# Mutating a nanobody against a DNA ligase BRCT domain

The target is the BRCT domain of DNA ligase from Syntrophus aciditrophicus.

Target sequence: PRSAPLTGKTFVFTGALSRMTRDEAKQIVESLGGQAAGTVTKKTDYVVAGEAAGSKLQKAQKAGIAILSEEEFLRLAGKI

Starting nanobody, numbered sequentially along the chain: QVQLVESGGGLVQAGGSLRLSCAASGFPRSKYFMAWFRRAPGKEREFVAAIVGDLSFTFYTDSVKGRFTISRDHAKNTVSLQMNSLRPEDTAVYYCAASRIVSSMESAGSWDYWGQGTRVTVSA

Folding the sequences together gives this model.
């Protein structure tokens, strides 16, 4: 990207990712200036949900955190 | 509590322009996805454009690329659709949509909140 469009944004990945590994997901977020974290908090900006997403997804829903599917995250990141 | 209110529709000749606006209120956080869909007579709602939360990422259906521009005014919490070079096939009711969860951006079923729609008619 021409800038760091995810600067200041924290992403949490949950569930089974089918198109990438967790390390690949982290690298994508970091390459765009963002941060990947393991825990959903009030400071989480986005959650990316794979298959069989569990309590982290429910926590994000209750907290009003934006949620993307794995596919839509890849579209956002320009990988598909 | 979430409300989406569209405005800016009307009648315009082919080749003309219109700017649609959607005022959003009632979201507990500012990070949500917003989109425009349209429904031509006798058809299902079709995806037009989306903008991702407080990011500058935008997406368009192929038939409107280069003619329509989605934008967001964070201070006023509005989203706009600038429609240029309008064609009769753009005639539809245009709906503003919003959601915190988007599994497929182009699927109307992925969007939780909808406005009542604003009518756009493009005459030949």
């Amino acid at each position: 990207p021409r800038s760091a469009p995810l600067t200041g944004k924290t992403f949490v990945f949950t569930g089974a990712l089918s198109r990438m590994t967790r390390d690949e997901a982290k690298q994508i977020v970091e390459s765009l200036g963002g941060q990947a974290a393991g825990t959903v908090t009030k400071k989480t900006d986005y959650v990316v949900a794979g298959e069989a997403a569990g309590s982290k997804l429910q926590k994000a829903q209750k907290a009003g955190i934006a949620i993307l599917s794995e596919e839509e995250f890849l579209r956002l990141a320009g990988k598909i | 509590q979430v409300q989406l209110v569209e405005s800016g529709g009307g009648l315009v000749q082919a080749g003309g322009s219109l700017r649609l606006s959607c005022a959003a209120s009632g979201f507990p956080r500012s990070k949500y996805f917003m989109a425009w869909f349209r429904r031509a007579p006798g058809k299902e709602r079709e995806f037009v454009a989306a903008i991702v939360g407080d990011l500058s990422f935008t997406f368009y259906t192929d038939s409107v690329k280069g003619r329509f521009t989605i934008s967001r005014d964070h201070a006023k919490n509005t989203v706009s659709l600038q429609m240029n070079s309008l064609r009769p096939e753009d005639t539809a009711v245009y709906y503003c949509a919003a959601s915190r969860i988007v599994s497929s951006m182009e699927s109307a079923g992925s969007w939780d909140y909808w406005g009542q729609g604003t009518r756009v008619t493009v005459s030949a």

All structures and binding effects here, however plausible, are predicted rather than measured.

## F33W

F33W in the binder is expected to lower affinity sharply. Phe33, in CDR1, nestles against the target's Tyr46, Ala66, Ile67 and Leu68, a largely hydrophobic patch that suits a phenyl ring. With tryptophan, no reliable bound structure emerges, perhaps because the double ring is too large. The starting design remains the incumbent, the best so far.

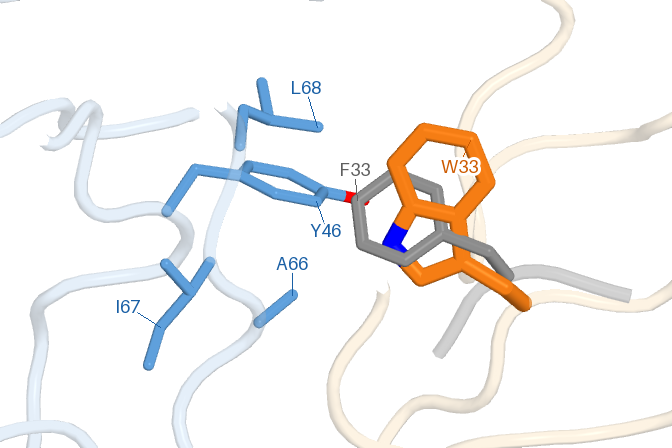
F33W beside target Tyr46, Ala66, Ile67 and Leu68, with the old side chain in gray, the new one in orange and target residues in blue. The close-ups each come from a single predicted structure, whose polar contacts are dashed; the discussion ignores those that don't recur across predictions.

## D54F

Carrying D54F, the binder forms a far weaker predicted interaction than the incumbent. Asp54, in CDR2, makes a salt bridge with target Lys9 and a hydrogen bond to target Tyr46. A phenyl ring can supply neither, which may be why this mutant cannot be placed on the target with confidence.

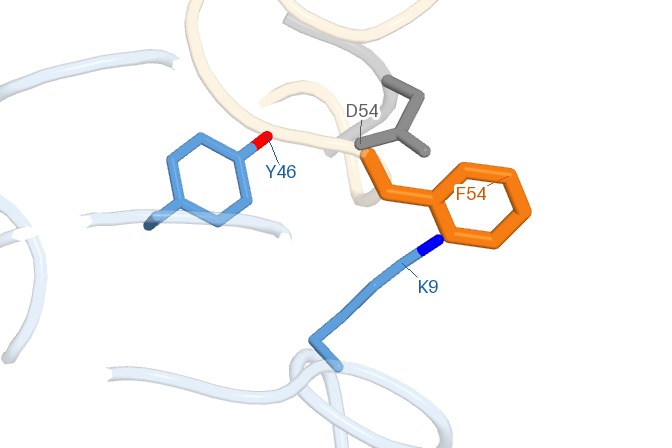
D54F overlaid on the earlier design's pose, with target Lys9 and Tyr46.

## R100K and I101L

The R100K and I101L mutant is predicted to engage the target much less strongly than the incumbent. In CDR3, Arg100 hydrogen-bonds to the backbone of target Gly64 and pairs its own backbone with that of target Ile67, while Ile101 rests against target Gln61 and Ile67. Both mutations look conservative, yet the binding mode becomes uncertain. This pair alone cannot show which is responsible.

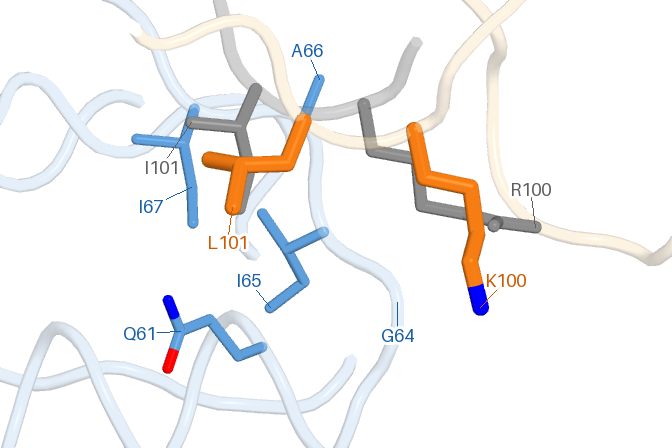
R100K and I101L near target Gln61, Gly64 and Ile67.

## R100V

With R100V in place, the modelled binder appears to outbind the incumbent. Val100 gives up the hydrogen bond to target Gly64 but still touches that residue and keeps the backbone bond with target Ile67. Binder Arg29 also gains contact with target Ile65. Valine favors extended backbones, so it may steady this strand-like pairing. R100V is carried forward.

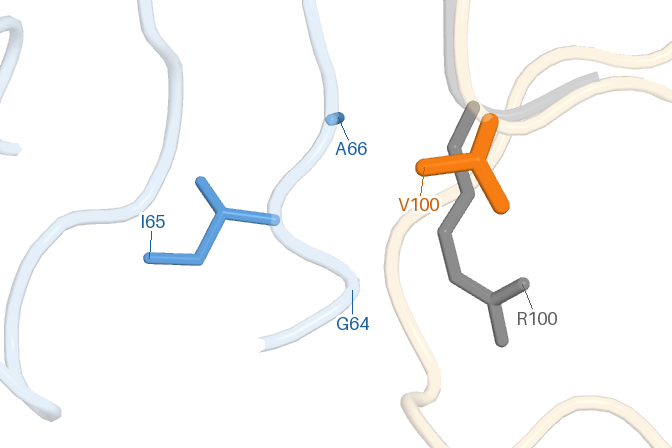
R100V beside target Gly64, Ile65 and Ala66.

## S56G and F57I

Together, S56G and F57I in CDR2 are expected to raise affinity. Ser56 only grazes target Arg2, and Gly56 has no lasting contact. Ile57 touches target Pro5 and Leu76 just as Phe57 does, while binder Val52 loses touch with that leucine.

These contacts do not explain the gain. Glycine may let the loop turn more comfortably, but neither mutation can be credited alone. Both join the incumbent.

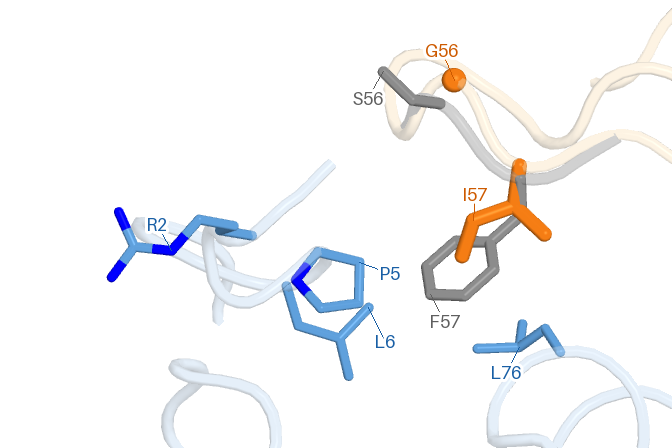
S56G and F57I with target Arg2, Pro5, Leu6 and Leu76.

## I101L

Carrying I101L, the binder has a much weaker computed interaction than the incumbent. Leu101 still meets target Ile67 but loses target Gln61, and binder Ile57 loses target Pro5. Leucine and isoleucine are the same size, so the position of the branch seems to matter. This mutation could also account for the earlier loss alongside R100K.

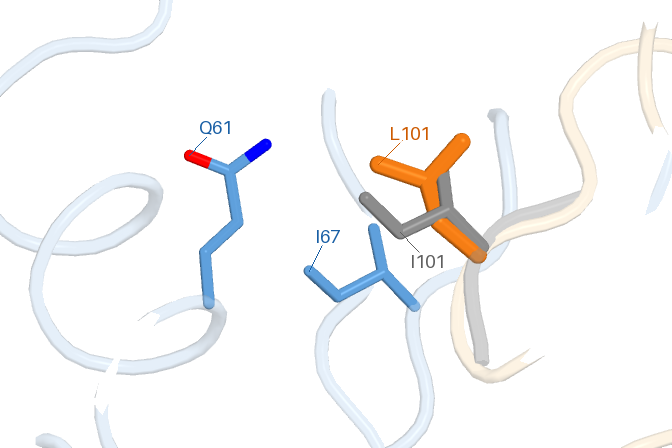
I101L next to target Gln61 and Ile67.

## R29I

The R29I mutant is predicted to hold the target far less tightly than the incumbent. Arg29, in CDR1, hydrogen-bonds to the backbone of target Thr44 and lies against target Gly64 and Ile65. The shorter, nonpolar isoleucine finds no stable partner.

Binder Lys31 also loses its contacts with target Asp45 and Tyr46, including the salt bridge to the aspartate. New packing by binder Val52 and Leu55 apparently cannot compensate.

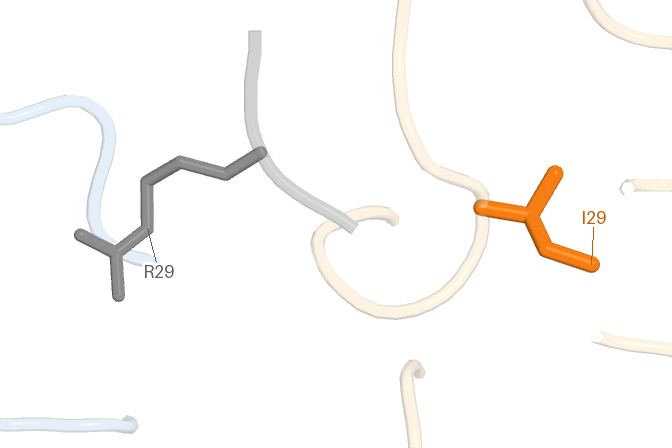
R29I with the old binder overlaid on the new pose and no target residue near enough to draw.

## F33W on the updated incumbent

With F33W added to the mutations kept so far, the binder is predicted to fall far short of the incumbent. Phe33 still occupies the patch around target Tyr46 and Leu68, and tryptophan again leaves the complex poorly defined. The changes in CDR2 and CDR3 do not seem to have made room for it.

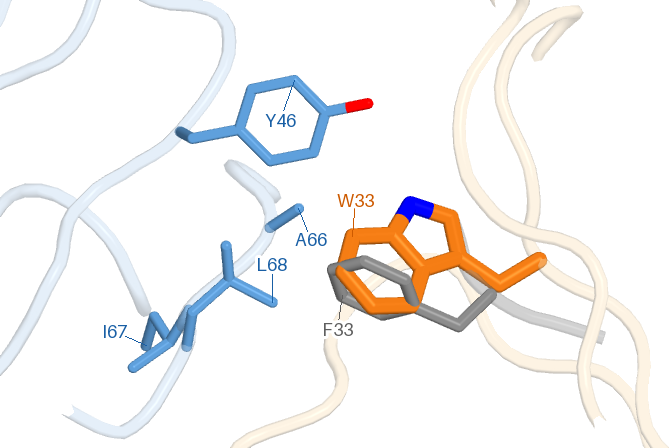
F33W among target Tyr46, Ala66, Ile67 and Leu68.

## F33Y and S103F

Combining F33Y and S103F is expected to lower affinity greatly. Tyrosine adds a hydroxyl where Phe33 meets the hydrophobic patch, while phenylalanine adds bulk in CDR3, where the Ser103 backbone hydrogen-bonds to target Ser69. No dependable binding arrangement results. Burying the hydroxyl could be costly, but the two effects cannot be separated.

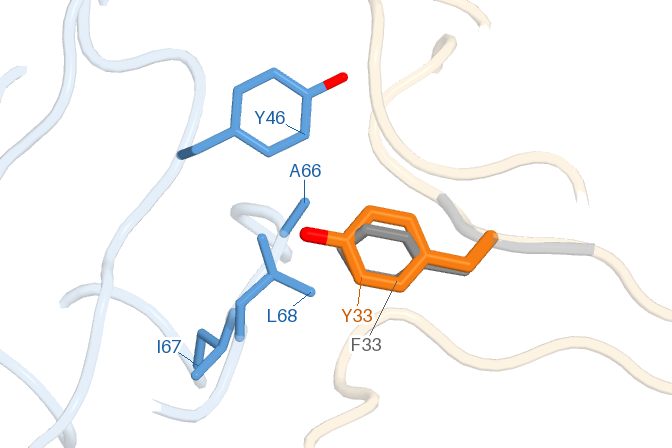
F33Y overlaid on the earlier design's pose, with target Tyr46, Ala66, Ile67 and Leu68.

## F33E

Carrying F33E, the binder forms a far weaker modelled interaction than the incumbent. Glutamate would put a charge against target Ala66, Ile67 and Leu68 in place of the ring, and the mutant has no convincing fit. Taken with the tryptophan results, this suggests that the patch selects for both size and nonpolar character.

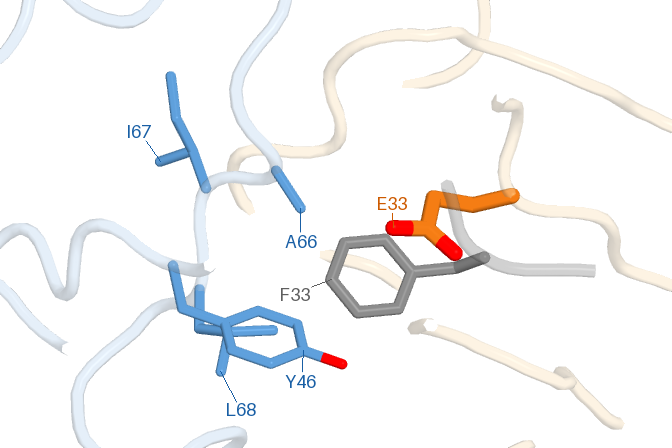
F33E facing target Tyr46, Ala66, Ile67 and Leu68.

## L55F and S104K

The L55F and S104K mutant is computed to engage the target much less strongly than the incumbent. Leu55, in CDR2, tucks against target Leu6, Lys9 and Tyr46, whereas Ser104, in CDR3, only brushes target Glu72. The mutant's placement is unresolved. Crowding at binder position 55 is plausible, though the new lysine may also contribute.

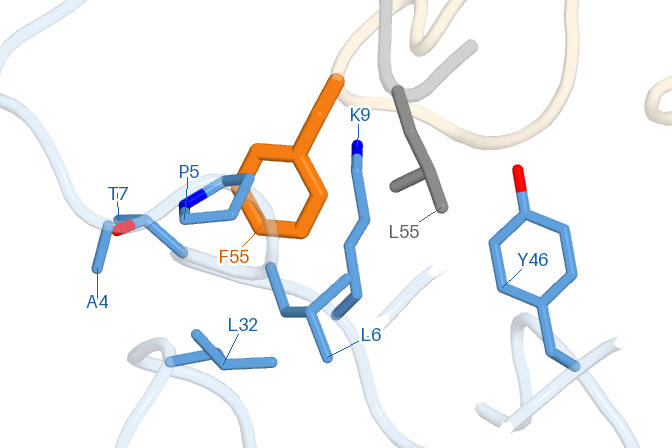
L55F overlaid on the earlier design's pose, near target Leu6, Lys9 and Tyr46.

## D54W

With D54W in place, the binder is expected to trail the incumbent by a wide margin. Tryptophan removes the carboxylate that pairs with target Lys9 and hydrogen-bonds to target Tyr46, and no trustworthy complex emerges. As with D54F, the cause could be lost charge, added bulk or both.

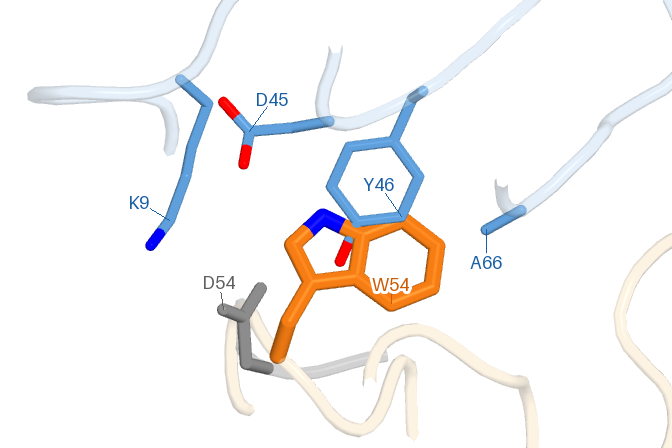
D54W overlaid on the earlier design's pose, with target Lys9, Asp45, Tyr46 and Ala66.

## R29K

R29K in the binder is expected to lower affinity, though less severely than R29I. Lys29 keeps contact with target Gly64 but loses target Ile65 and the hydrogen bond to the target's Thr44 backbone. Binder Lys31 also loses contact with target Tyr46. Positive charge alone seems insufficient, and arginine's reach and broad hydrogen-bonding tip probably matter.

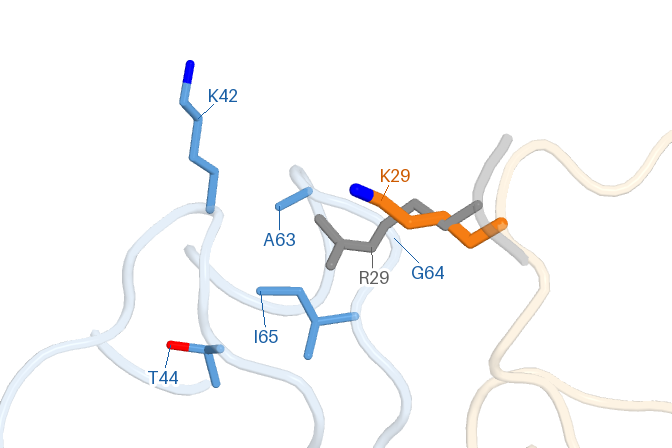
R29K near target Thr44, Gly64 and Ile65.

## V102L

Carrying V102L, the binder forms a stronger predicted interaction than the incumbent. This CDR3 position keeps its backbone hydrogen bonds with target Ile67 and Ser69, and the longer side chain now reaches target Leu68 between them. Extra hydrophobic contact on an intact backbone pairing is the likely benefit. This mutant becomes the incumbent.

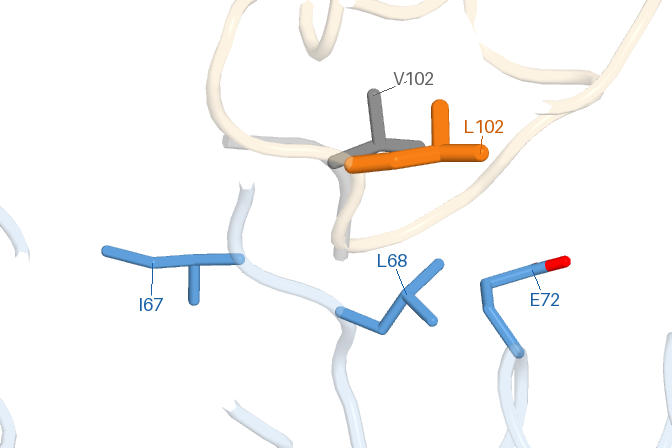
V102L alongside target Ile67, Leu68 and Glu72.

## L55Y and F59D

The L55Y and F59D mutant is predicted to bind far less strongly than the incumbent. Tyrosine puts a larger, more polar group where Leu55 meets target Leu6, Lys9 and Tyr46. Also in CDR2, aspartate removes the Phe59 ring that leans on target Arg75 and Leu76. Although the new charge could in principle pair with that arginine, no clear binding mode appears. Either mutation, or both, could be responsible.

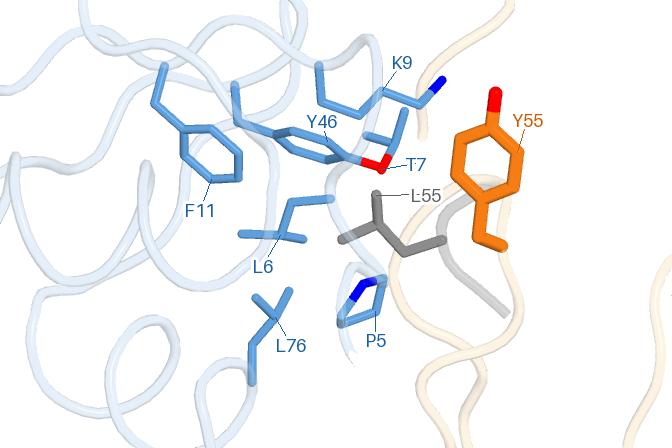
L55Y among target residues including Leu6, Lys9 and Tyr46.

## K31N

With K31N in place, the binder is predicted to outbind the incumbent. Lys31, in CDR1, forms a salt bridge with target Asp45 but also sits near the positive target Lys9. Asn31 instead hydrogen-bonds to the target's Asp45 backbone and to Tyr46, while staying packed against that tyrosine.

Less repulsion from Lys9 and the new hydrogen bonds probably outweigh the lost salt bridge, even though binder Asp54 now lies near the like-charged target Asp45. K31N is kept.

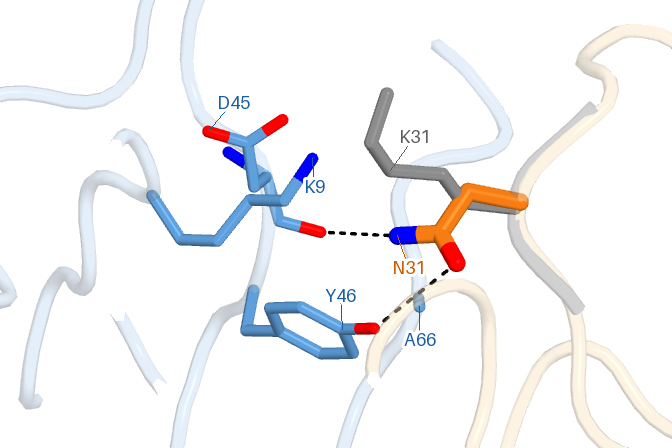
K31N with target Lys9, Asp45, Tyr46 and Ala66.

## S103Q

S103Q in the binder is expected to leave affinity about the same. Gln103 retains serine's hydrogen bond to target Ser69 and adds no contact. That bond uses the binder's backbone, which probably explains why the longer side chain matters little. The incumbent keeps serine.

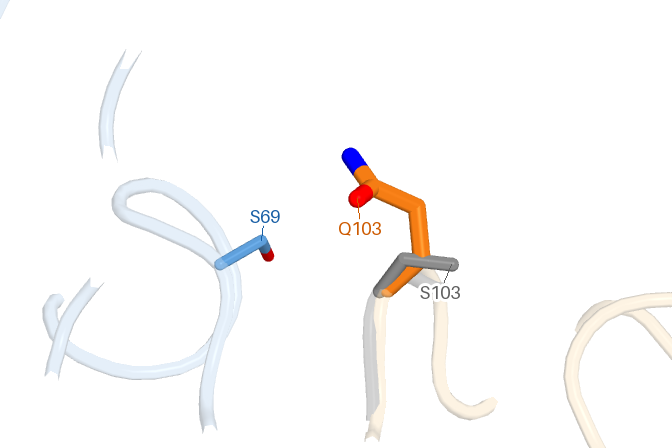
S103Q beside target Ser69.

## S103H

Carrying S103H, the binder forms a predicted interaction that roughly matches the incumbent's. Histidine also preserves the backbone bond to target Ser69, suggesting room for varied polar side chains here. The incumbent is unchanged.

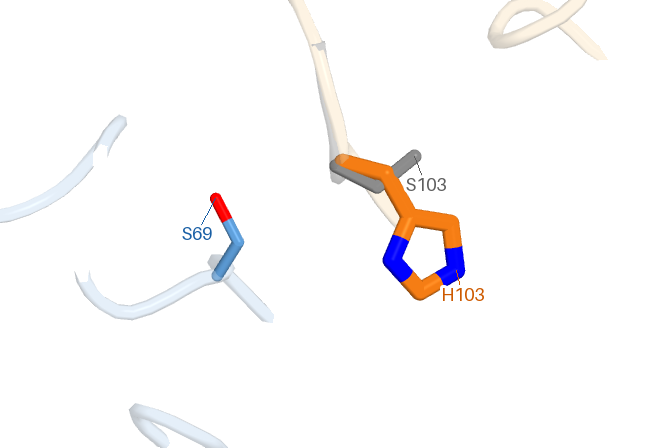
S103H beside target Ser69.

## K31N, S56G, F57I, R100V and V102L together

The best design of the series carries these five mutations. Its modelled interface is confident, and it is predicted to bind far better than the start.

Final sequence: QVQLVESGGGLVQAGGSLRLSCAASGFPRSNYFMAWFRRAPGKEREFVAAIVGDLGITFYTDSVKGRFTISRDHAKNTVSLQMNSLRPEDTAVYYCAASVILSSMESAGSWDYWGQGTRVTVSA

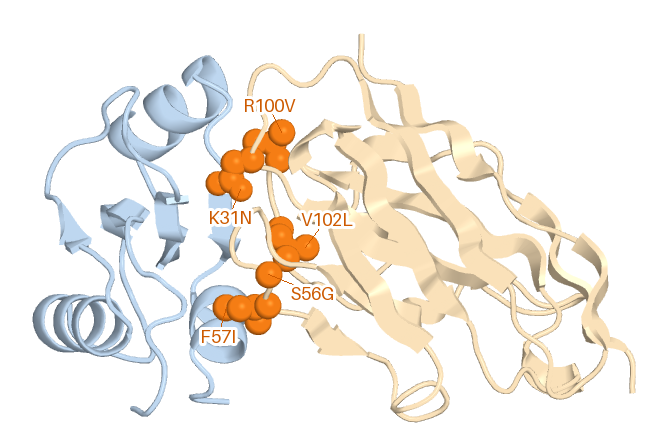
The whole final complex, with the target in pale blue, the binder in pale orange and side chains that differ from the start as orange spheres.

## What this target wants from a binder

The predictions favor closely fitted hydrophobic side chains: binder Phe33 on the target's Tyr46, Ala66, Ile67 and Leu68 patch, and binder Leu55 beside target Leu6. Binder Ile57 and Phe59 extend this surface to target Leu76, although positions 55, 57 and 59 are changed only in double mutants.

In CDR3, they favor a backbone paired with target Ile67 and Ser69, carrying the branched nonpolar side chains of Val100, Ile101 and Leu102. Binder position 103 accepts serine, glutamine or histidine. The preferred polar residues are Arg29 reaching the target's backbone, a neutral Asn31 bonding to target Asp45 and Tyr46, and an acidic Asp54 opposite target Lys9.

In the binder, the predictions argue against enlarging or charging Phe33, putting an aromatic ring at 54, or keeping lysine at 31. They also discourage isoleucine at 29 and even the conservative-looking R29K and I101L, where reach and shape appear to count.